Shaping a nanobody to fit an Acinetobacter DUF3168 protein

A phenylalanine next to a tryptophan, close to the end of the chain, marks this binding site on a DUF3168 domain-containing protein from Acinetobacter. The binder is a 126-residue nanobody. All structures here are modeled, and the binding changes estimated from them have not been tested by experiment.

Target sequence: MNILPIFKTLQVSSEVVALVGNRIYEDIAPDKTPFPYIVWSTIGGEPSHNLDCPPQIDHLTYQLVVYDTQATRASNIRKQISAVLDPLCTITNLHPNHIERIGDINVFGRGFDANWWFDR

Starting nanobody: QVQLVESGGGLVQPGGSLRLSCAASGFTLSSSTVGGLGWFRQAPGQGLEAVAAIRASSGSTYYADSVKGRFTISRDNSKNTLYLQMNSLRAEDTAVYYCAANIRSDGNRRNSSNYWGQGTLVTVSS

Predicted starting complex, target first:
Amino acid sequence: MNILPIFKTLQVSSEVVALVGNRIYEDIAPDKTPFPYIVWSTIGGEPSHNLDCPPQIDHLTYQLVVYDTQATRASNIRKQISAVLDPLCTITNLHPNHIERIGDINVFGRGFDANWWFDR
Amino acid sequence: QVQLVESGGGLVQPGGSLRLSCAASGFTLSSSTVGGLGWFRQAPGQGLEAVAAIRASSGSTYYADSVKGRFTISRDNSKNTLYLQMNSLRAEDTAVYYCAANIRSDGNRRNSSNYWGQGTLVTVSS
Repeated sequence: MNILPIFKTLQVSSEVVALVGNRIYEDIAPDKTPFPYIVWSTIGGEPSHNLDCPPQIDHLTYQLVVYDTQATRASNIRKQISAVLDPLCTITNLHPNHIERIGDINVFGRGFDANWWFDR
Repeated sequence: QVQLVESGGGLVQPGGSLRLSCAASGFTLSSSTVGGLGWFRQAPGQGLEAVAAIRASSGSTYYADSVKGRFTISRDNSKNTLYLQMNSLRAEDTAVYYCAANIRSDGNRRNSSNYWGQGTLVTVSS
């Protein structure tokens, strides 16, 4: 299975590492993960539908969301992530700002959908 | 017809330098339909690794940790050519190097295709 190298790519950035460390998860974060953290997942079609083996026409679409208890920090982390990923993908949709109240805590989500370019 | 043709590979001693070239035809590297350009490599028995990439519109770059400070991606739009300058080469840089381009079919980034060159072999050995 081809898995997008989101973790490895983001770990290249000292700015991202300083903000989230290694708290970058595919699909779901562990229970009680400290804020901030990042969750990403593939969305949409992946397959090449061409019958021969020339270069693929399709690309992988994924979403990525930063979760944090501080809205401005979540937005800054999304900005840093975008800068790191810019030469490897196209952001196709910025998510509306999200807030969810969990007990006494406000959790802010800041995310986007993107197409990963070079999945061979 | 889009084509990418790599050249400049060969045998080099550790610590040496090589400059890879990727000549593009069938499209213009500076076209607004180009999303990204990159160099990838595959060592024997290994998966494909992104080495360096550049967003055509902004010039922003990505480098794998293993090559930061040693490799430089660049392009010359007047020659329609992408380059990879490889300095301080190490045995672990031995691989087939591929040039790649993401080219959109319209102004919307949802519909694009990846094109790959045939590769050029780089061998770093005493």

Numbering runs sequentially along each chain, without an antibody scheme. The target's phenylalanine, F118, lies against binder framework residues F40 and W116 and CDR3 residues A100, N102 and N114. The binder's CDR2 covers the target's P87 and L88 and surrounds its acidic D86. Each variant is made from the running best, initially the starting nanobody.

The first variant is G35->Q/N114->D. In CDR1, G35 grazes target W117, while N114 hydrogen-bonds to the backbone of that tryptophan and rests on target F118. The prediction: a better binder. Q35 now packs against W117, and D114 lies against target H59 and F118, bonding to the F118 backbone. Fuller coverage of the tryptophan may help, though the two effects cannot be separated. Both replacements are carried forward.

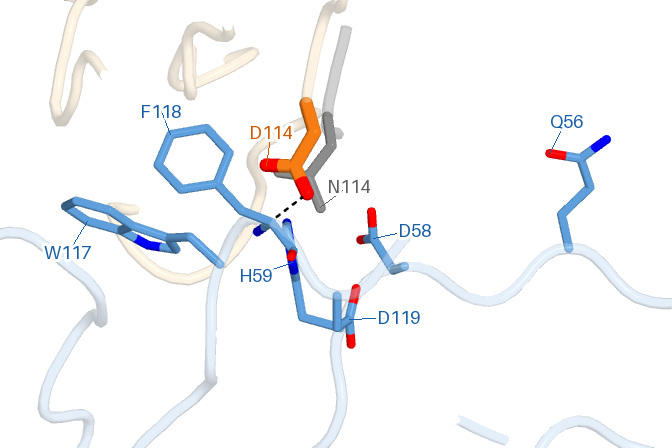
N114->D near target H59, W117 and F118, with the old side chain gray, the new one orange and target residues blue. These views use one predicted model apiece and draw its polar contacts as dashes; some don't hold up in repeat predictions, and the text doesn't count them.

In the running best, binder N102 hydrogen-bonds to target H59 and touches W117 and F118, while binder R110, also in CDR3, lies on target T92 and bonds to its backbone. The N102->I/R110->Y variant should bind the target far less tightly. No reliable bound arrangement emerges. Isoleucine cannot make asparagine's side-chain hydrogen bond, and tyrosine lacks arginine's charge and flexibility, so either could be responsible.

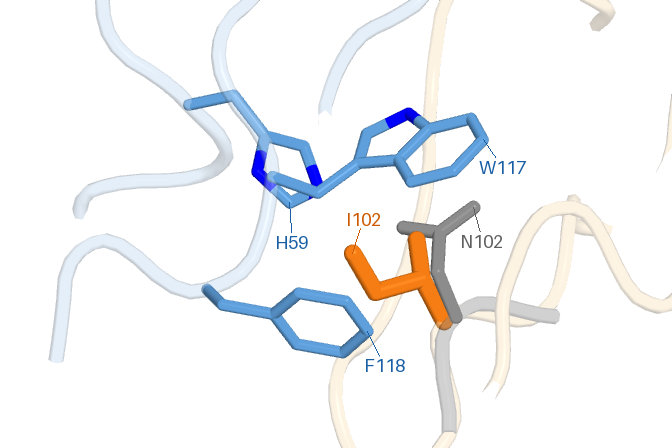
N102->I, overlaid on the earlier pose, beside target H59, W117 and F118.

S60->A/S112->N replaces two hydrogen-bonding serines: S60 in CDR2 reaches target D86, and S112 in CDR3 reaches target H59. This variant's predicted grip is much looser than before. N112 still bonds to H59, and binder D114 gains a bond to the target's D119 backbone, but A60 only brushes target D86 and P87. Depriving the D86 carboxylate of a partner plausibly outweighs those gains.

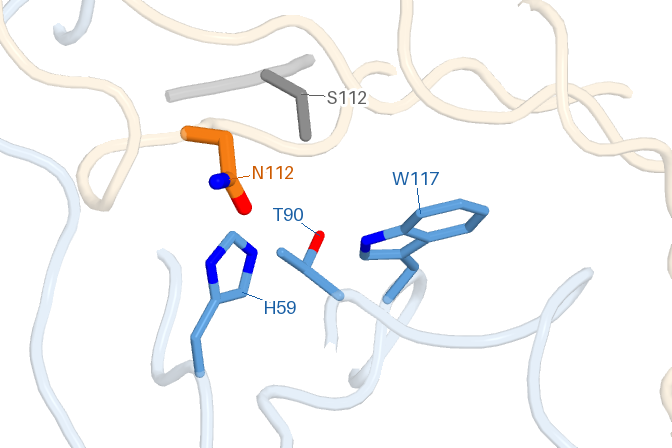
S112->N beside target H59, T90 and W117.

R110->S/S112->R exchanges the binder's arginine at target T92 with its serine at target H59. If this swap is engineered in, the target is expected to find the nanobody a far looser partner. The complex cannot be modeled with confidence. The loop's composition is unchanged, which suggests that the placement of long and short side chains matters beyond net charge.

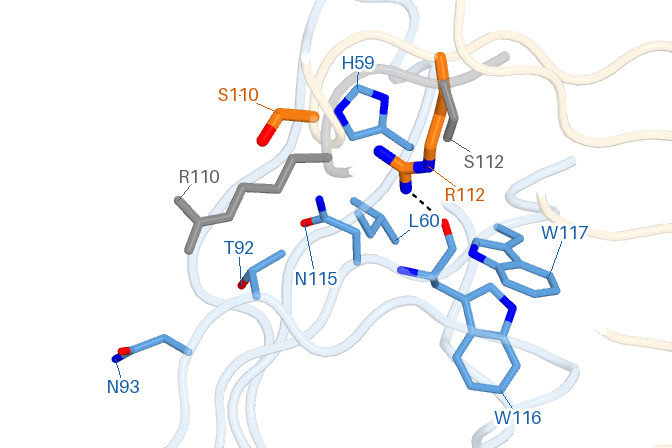
S112->R and R110->S near target H59, T92, N115 and W117.

S113->L/D114->L puts two leucines into CDR3, where S113 skims target H59 and D114 contacts target H59 and F118. Its computed effect is to reduce binding sharply, and no dependable pose is found. A leucine side chain cannot hydrogen-bond, so it probably suits the polar backbone around target F118 poorly, despite the aromatic rings nearby.

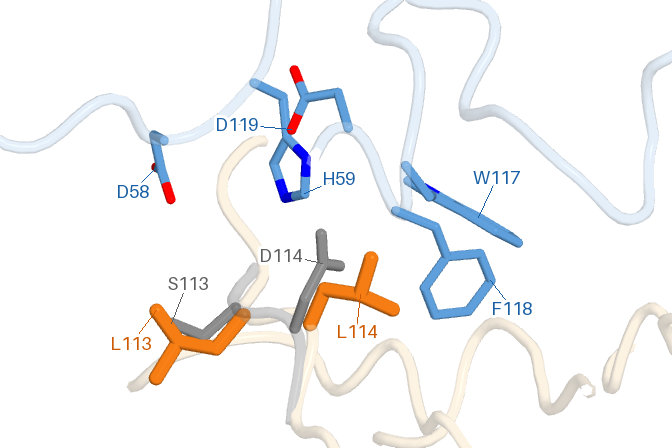
D114->L and S113->L, overlaid on the earlier pose, near target D58, H59 and F118.

A53->I/S58->K/A100->Y enlarges three small binder residues. A53 sits on target P87 and L88, S58 hydrogen-bonds to target D86, and A100 sits on target F118. The modeled result: a much worse binder. Its placement is uncertain, but both alanines already meet the target, so larger groups may simply have no room.

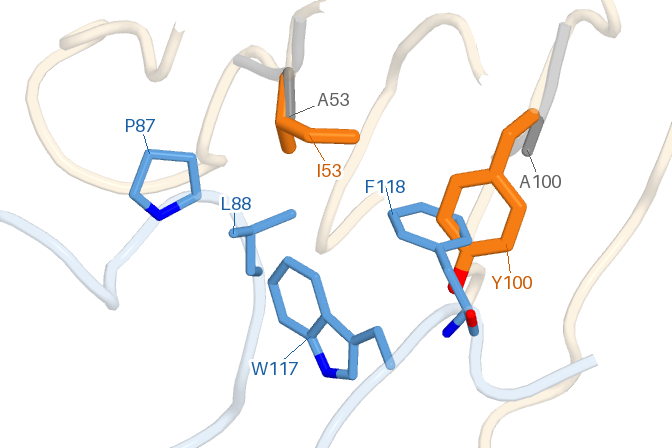
A53->I and A100->Y, overlaid on the earlier pose, with target P87, L88, W117 and F118.

Binder Q35 covers target W117, and binder D114 bonds to the target's F118 backbone. The Q35->P/D114->I variant should hold the target much less tightly than the running best. There is no trustworthy pose to inspect. Proline may distort CDR1, and isoleucine, like leucine before it, removes the polar group at position 114.

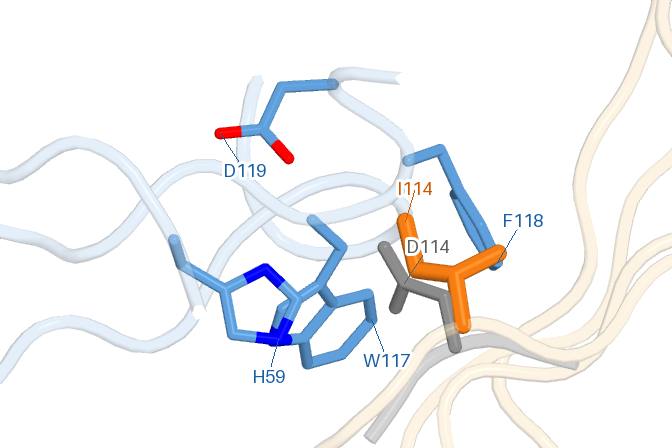
D114->I, overlaid on the earlier pose, beside target H59, W117, F118 and D119.

L37->I/S112->P alters a CDR1 leucine at the fringe of target F118 and the serine bonded to target H59. The expected grip is far looser than before, with no convincing bound structure. Proline removes the hydroxyl and constrains the CDR3 backbone, while isoleucine's branching could disturb packing within the nanobody.

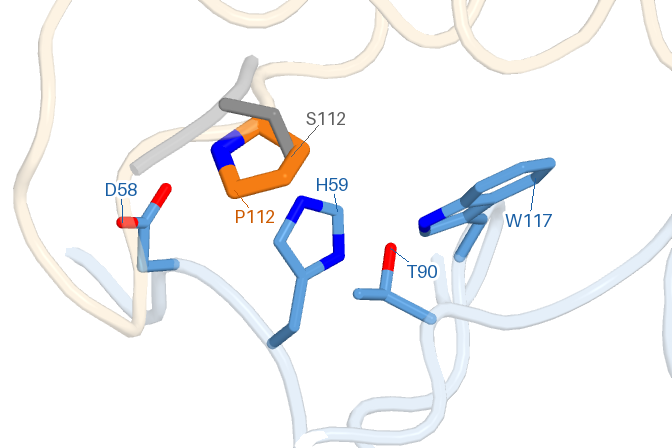
S112->P, overlaid on the earlier pose, near target D58, H59, T90 and W117.

Q35->G/R110->Y removes the side chain lying on target W117 and replaces the arginine on target T92. With these replacements, the target should find the nanobody a much looser partner. The new contacts cannot be assigned reliably. Both variants containing Y110 fare badly, which casts suspicion on it, but each also changes a residue touching W117.

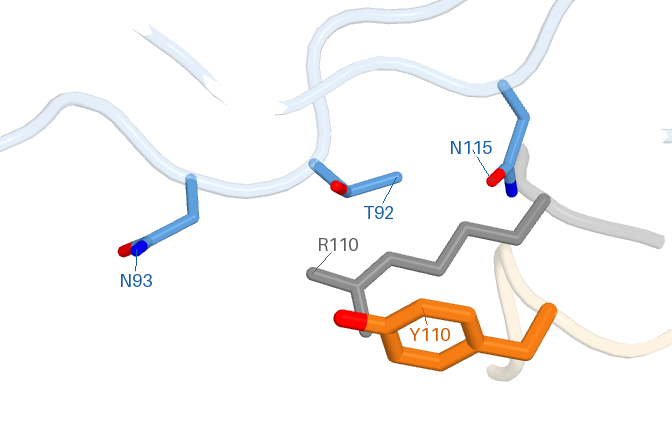
R110->Y beside target T92, N93 and N115.

L37->M/D114->N changes the leucine that grazes target F118 and restores asparagine where aspartate meets target H59 and F118. Its predicted effect is to reduce binding. M37 remains peripheral, and N114 bonds to the target's W117 backbone again. Elsewhere, binder Q35 gains a bond to target T90, and binder F40 and L48 reach target I3, but L48 leaves target R120 and binder W116 leaves F118. This shift in framework packing may explain the loss.

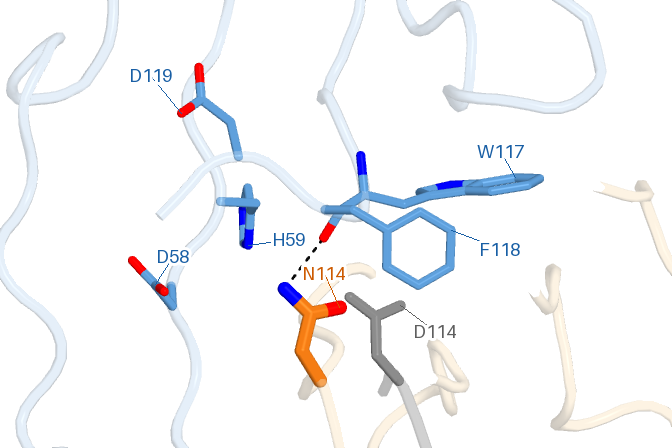
D114->N among target D58, H59, W117, F118 and D119.

S60->R/R110->K/D114->N changes the binder residues that hydrogen-bond to target D86, the T92 backbone and the F118 backbone, respectively. The computed outcome: a better binder. R60 forms a salt bridge with D86 and also lies against target A83. K110 stays on T92 without the hydrogen bond, and N114 bonds to the backbones of target D58 and W117. The new charge pair is an attractive explanation, although no variant isolates it. All three replacements join Q35 in the running best.

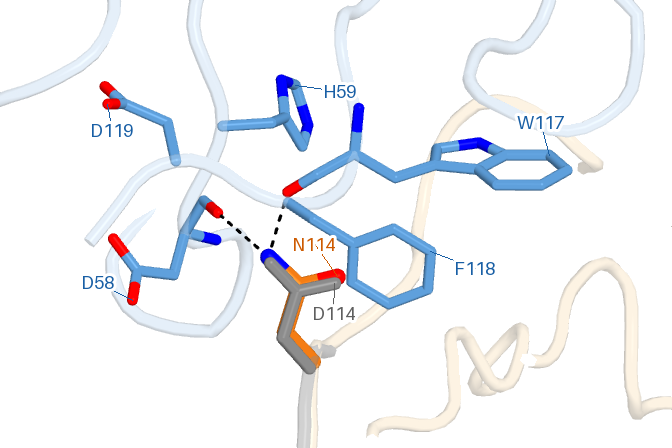
D114->N with target D58, H59, W117 and F118 alongside.

Binder Y62, in CDR2, lies on a patch formed by target T9, V12, P87 and L88, whereas binder S113 now has no persistent contact. The Y62->F/S113->R variant should bind less tightly than the running best. F62 covers the same patch, R113 only skims target D52, P55 and I57, and the backbone of binder K110 gains a bond to target H59. These contacts do not explain the decline.

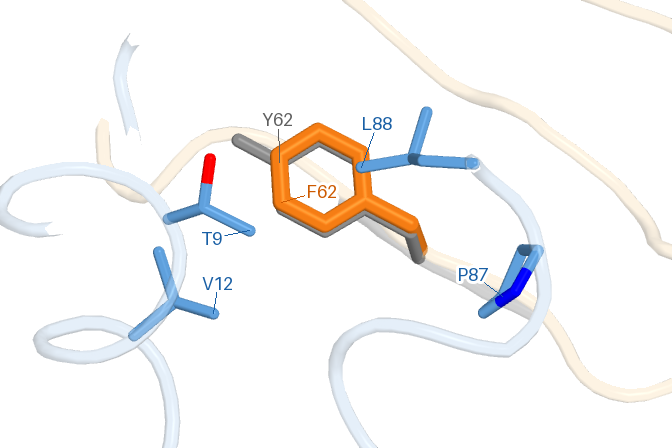
Y62->F against target T9, V12, P87 and L88.

Y62->W/R109->P places a larger ring on that patch and replaces a CDR3 arginine resting on target T90. The variant's modeled grip is tighter than before. W62 keeps the tyrosine's packing and adds a hydrogen bond to the target's T9 backbone, while P109 hardly reaches T90. The indole's broad face and NH donor probably suit the patch, though proline could also help by stiffening CDR3. Both replacements are kept.

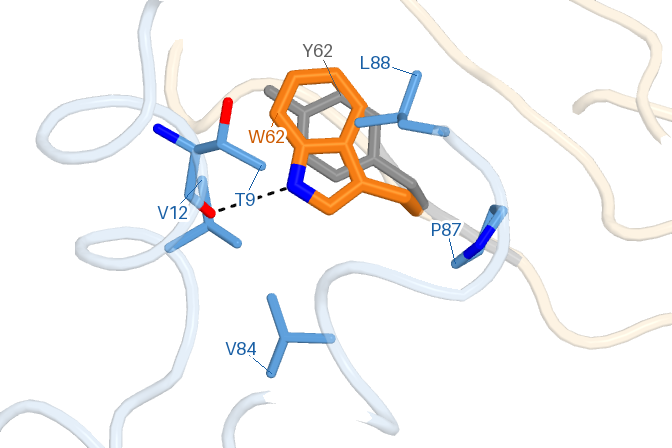
Y62->W against target T9, V12, V84, P87 and L88.

Q35->G/W62->Y returns two positions to their starting residues, replacing the glutamine on target W117 and the tryptophan bonded to target T9. If both are reverted, the target is predicted to find a far looser partner. G35 scarcely meets W117, and Y62 packs without the backbone bond. Binder N114 also loses target F118, although binder S58 and Y98 gain contacts with target D86 and R120, respectively. The result suggests that Q35, W62 or both make a substantial contribution.

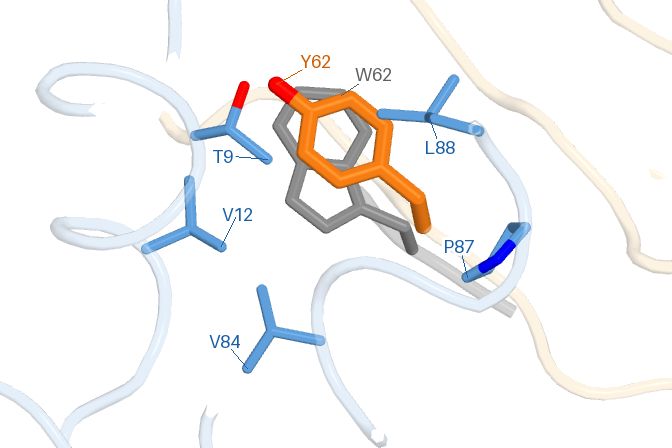
W62->Y beside target T9, V12, P87 and L88.

R55->Y/W62->N/A101->N alters CDR2 and CDR3 together. Binder R55 forms a salt bridge with target D86, bonds to the D86 and C89 backbones and leans on W117. Binder W62 covers the patch around target P87, and binder A101 grazes target F118. The expected effect is a large reduction in binding, and no credible pose is obtained. Losing the arginine's polar network and the tryptophan's surface together is a likely cause.

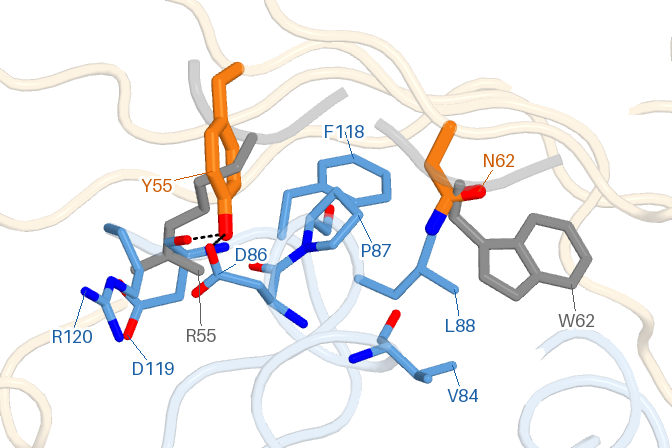
R55->Y and W62->N with target D86, P87, L88 and F118.

The best design overall is therefore G35->Q/S60->R/Y62->W/R109->P/R110->K, with position 114 back at its original asparagine. It is predicted to bind far better than the starting nanobody, and its interface is modeled with confidence.

Final sequence: QVQLVESGGGLVQPGGSLRLSCAASGFTLSSSTVQGLGWFRQAPGQGLEAVAAIRASSGRTWYADSVKGRFTISRDNSKNTLYLQMNSLRAEDTAVYYCAANIRSDGNPKNSSNYWGQGTLVTVSS

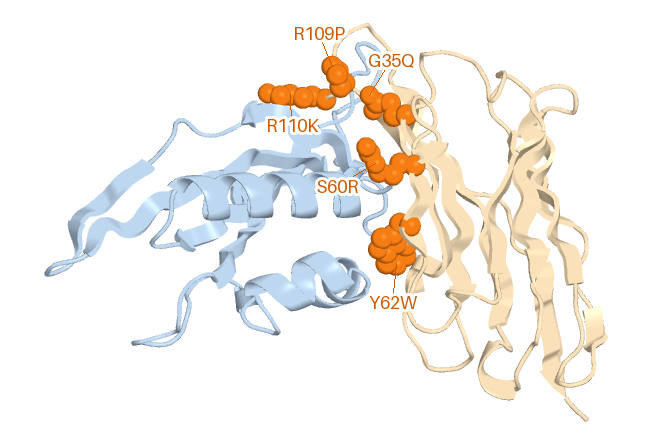
The whole final complex, with the target pale blue, the binder pale orange and side chains that differ from the start as orange spheres.

The predictions favor a binder that encloses the target's W117 and F118. Binder Q35, R55 and N102 cover the tryptophan, while aromatic F40 and W116, small A100 and polar N102 and N114 surround the phenylalanine. Position 114 appears to need a hydrogen-bonding side chain, with asparagine and aspartate each occurring in an improved design. Opposite target D86, the models favor arginines at binder positions 55 and 60. On target P87 and L88, they favor a small residue at 53 beside a tryptophan at 62 that also reaches the target's T9 backbone. A flexible, positive side chain at 110 suits target T92.

The predictions disfavor variants with added bulk at binder positions 53 and 100, aliphatic side chains at 102 or 114, tyrosine at 55 or 110, alanine at 60, or replacements of Q35, L37 or S112. Because each of these comes paired with other changes, they are cautions about combinations, and the cost of any single replacement remains an inference.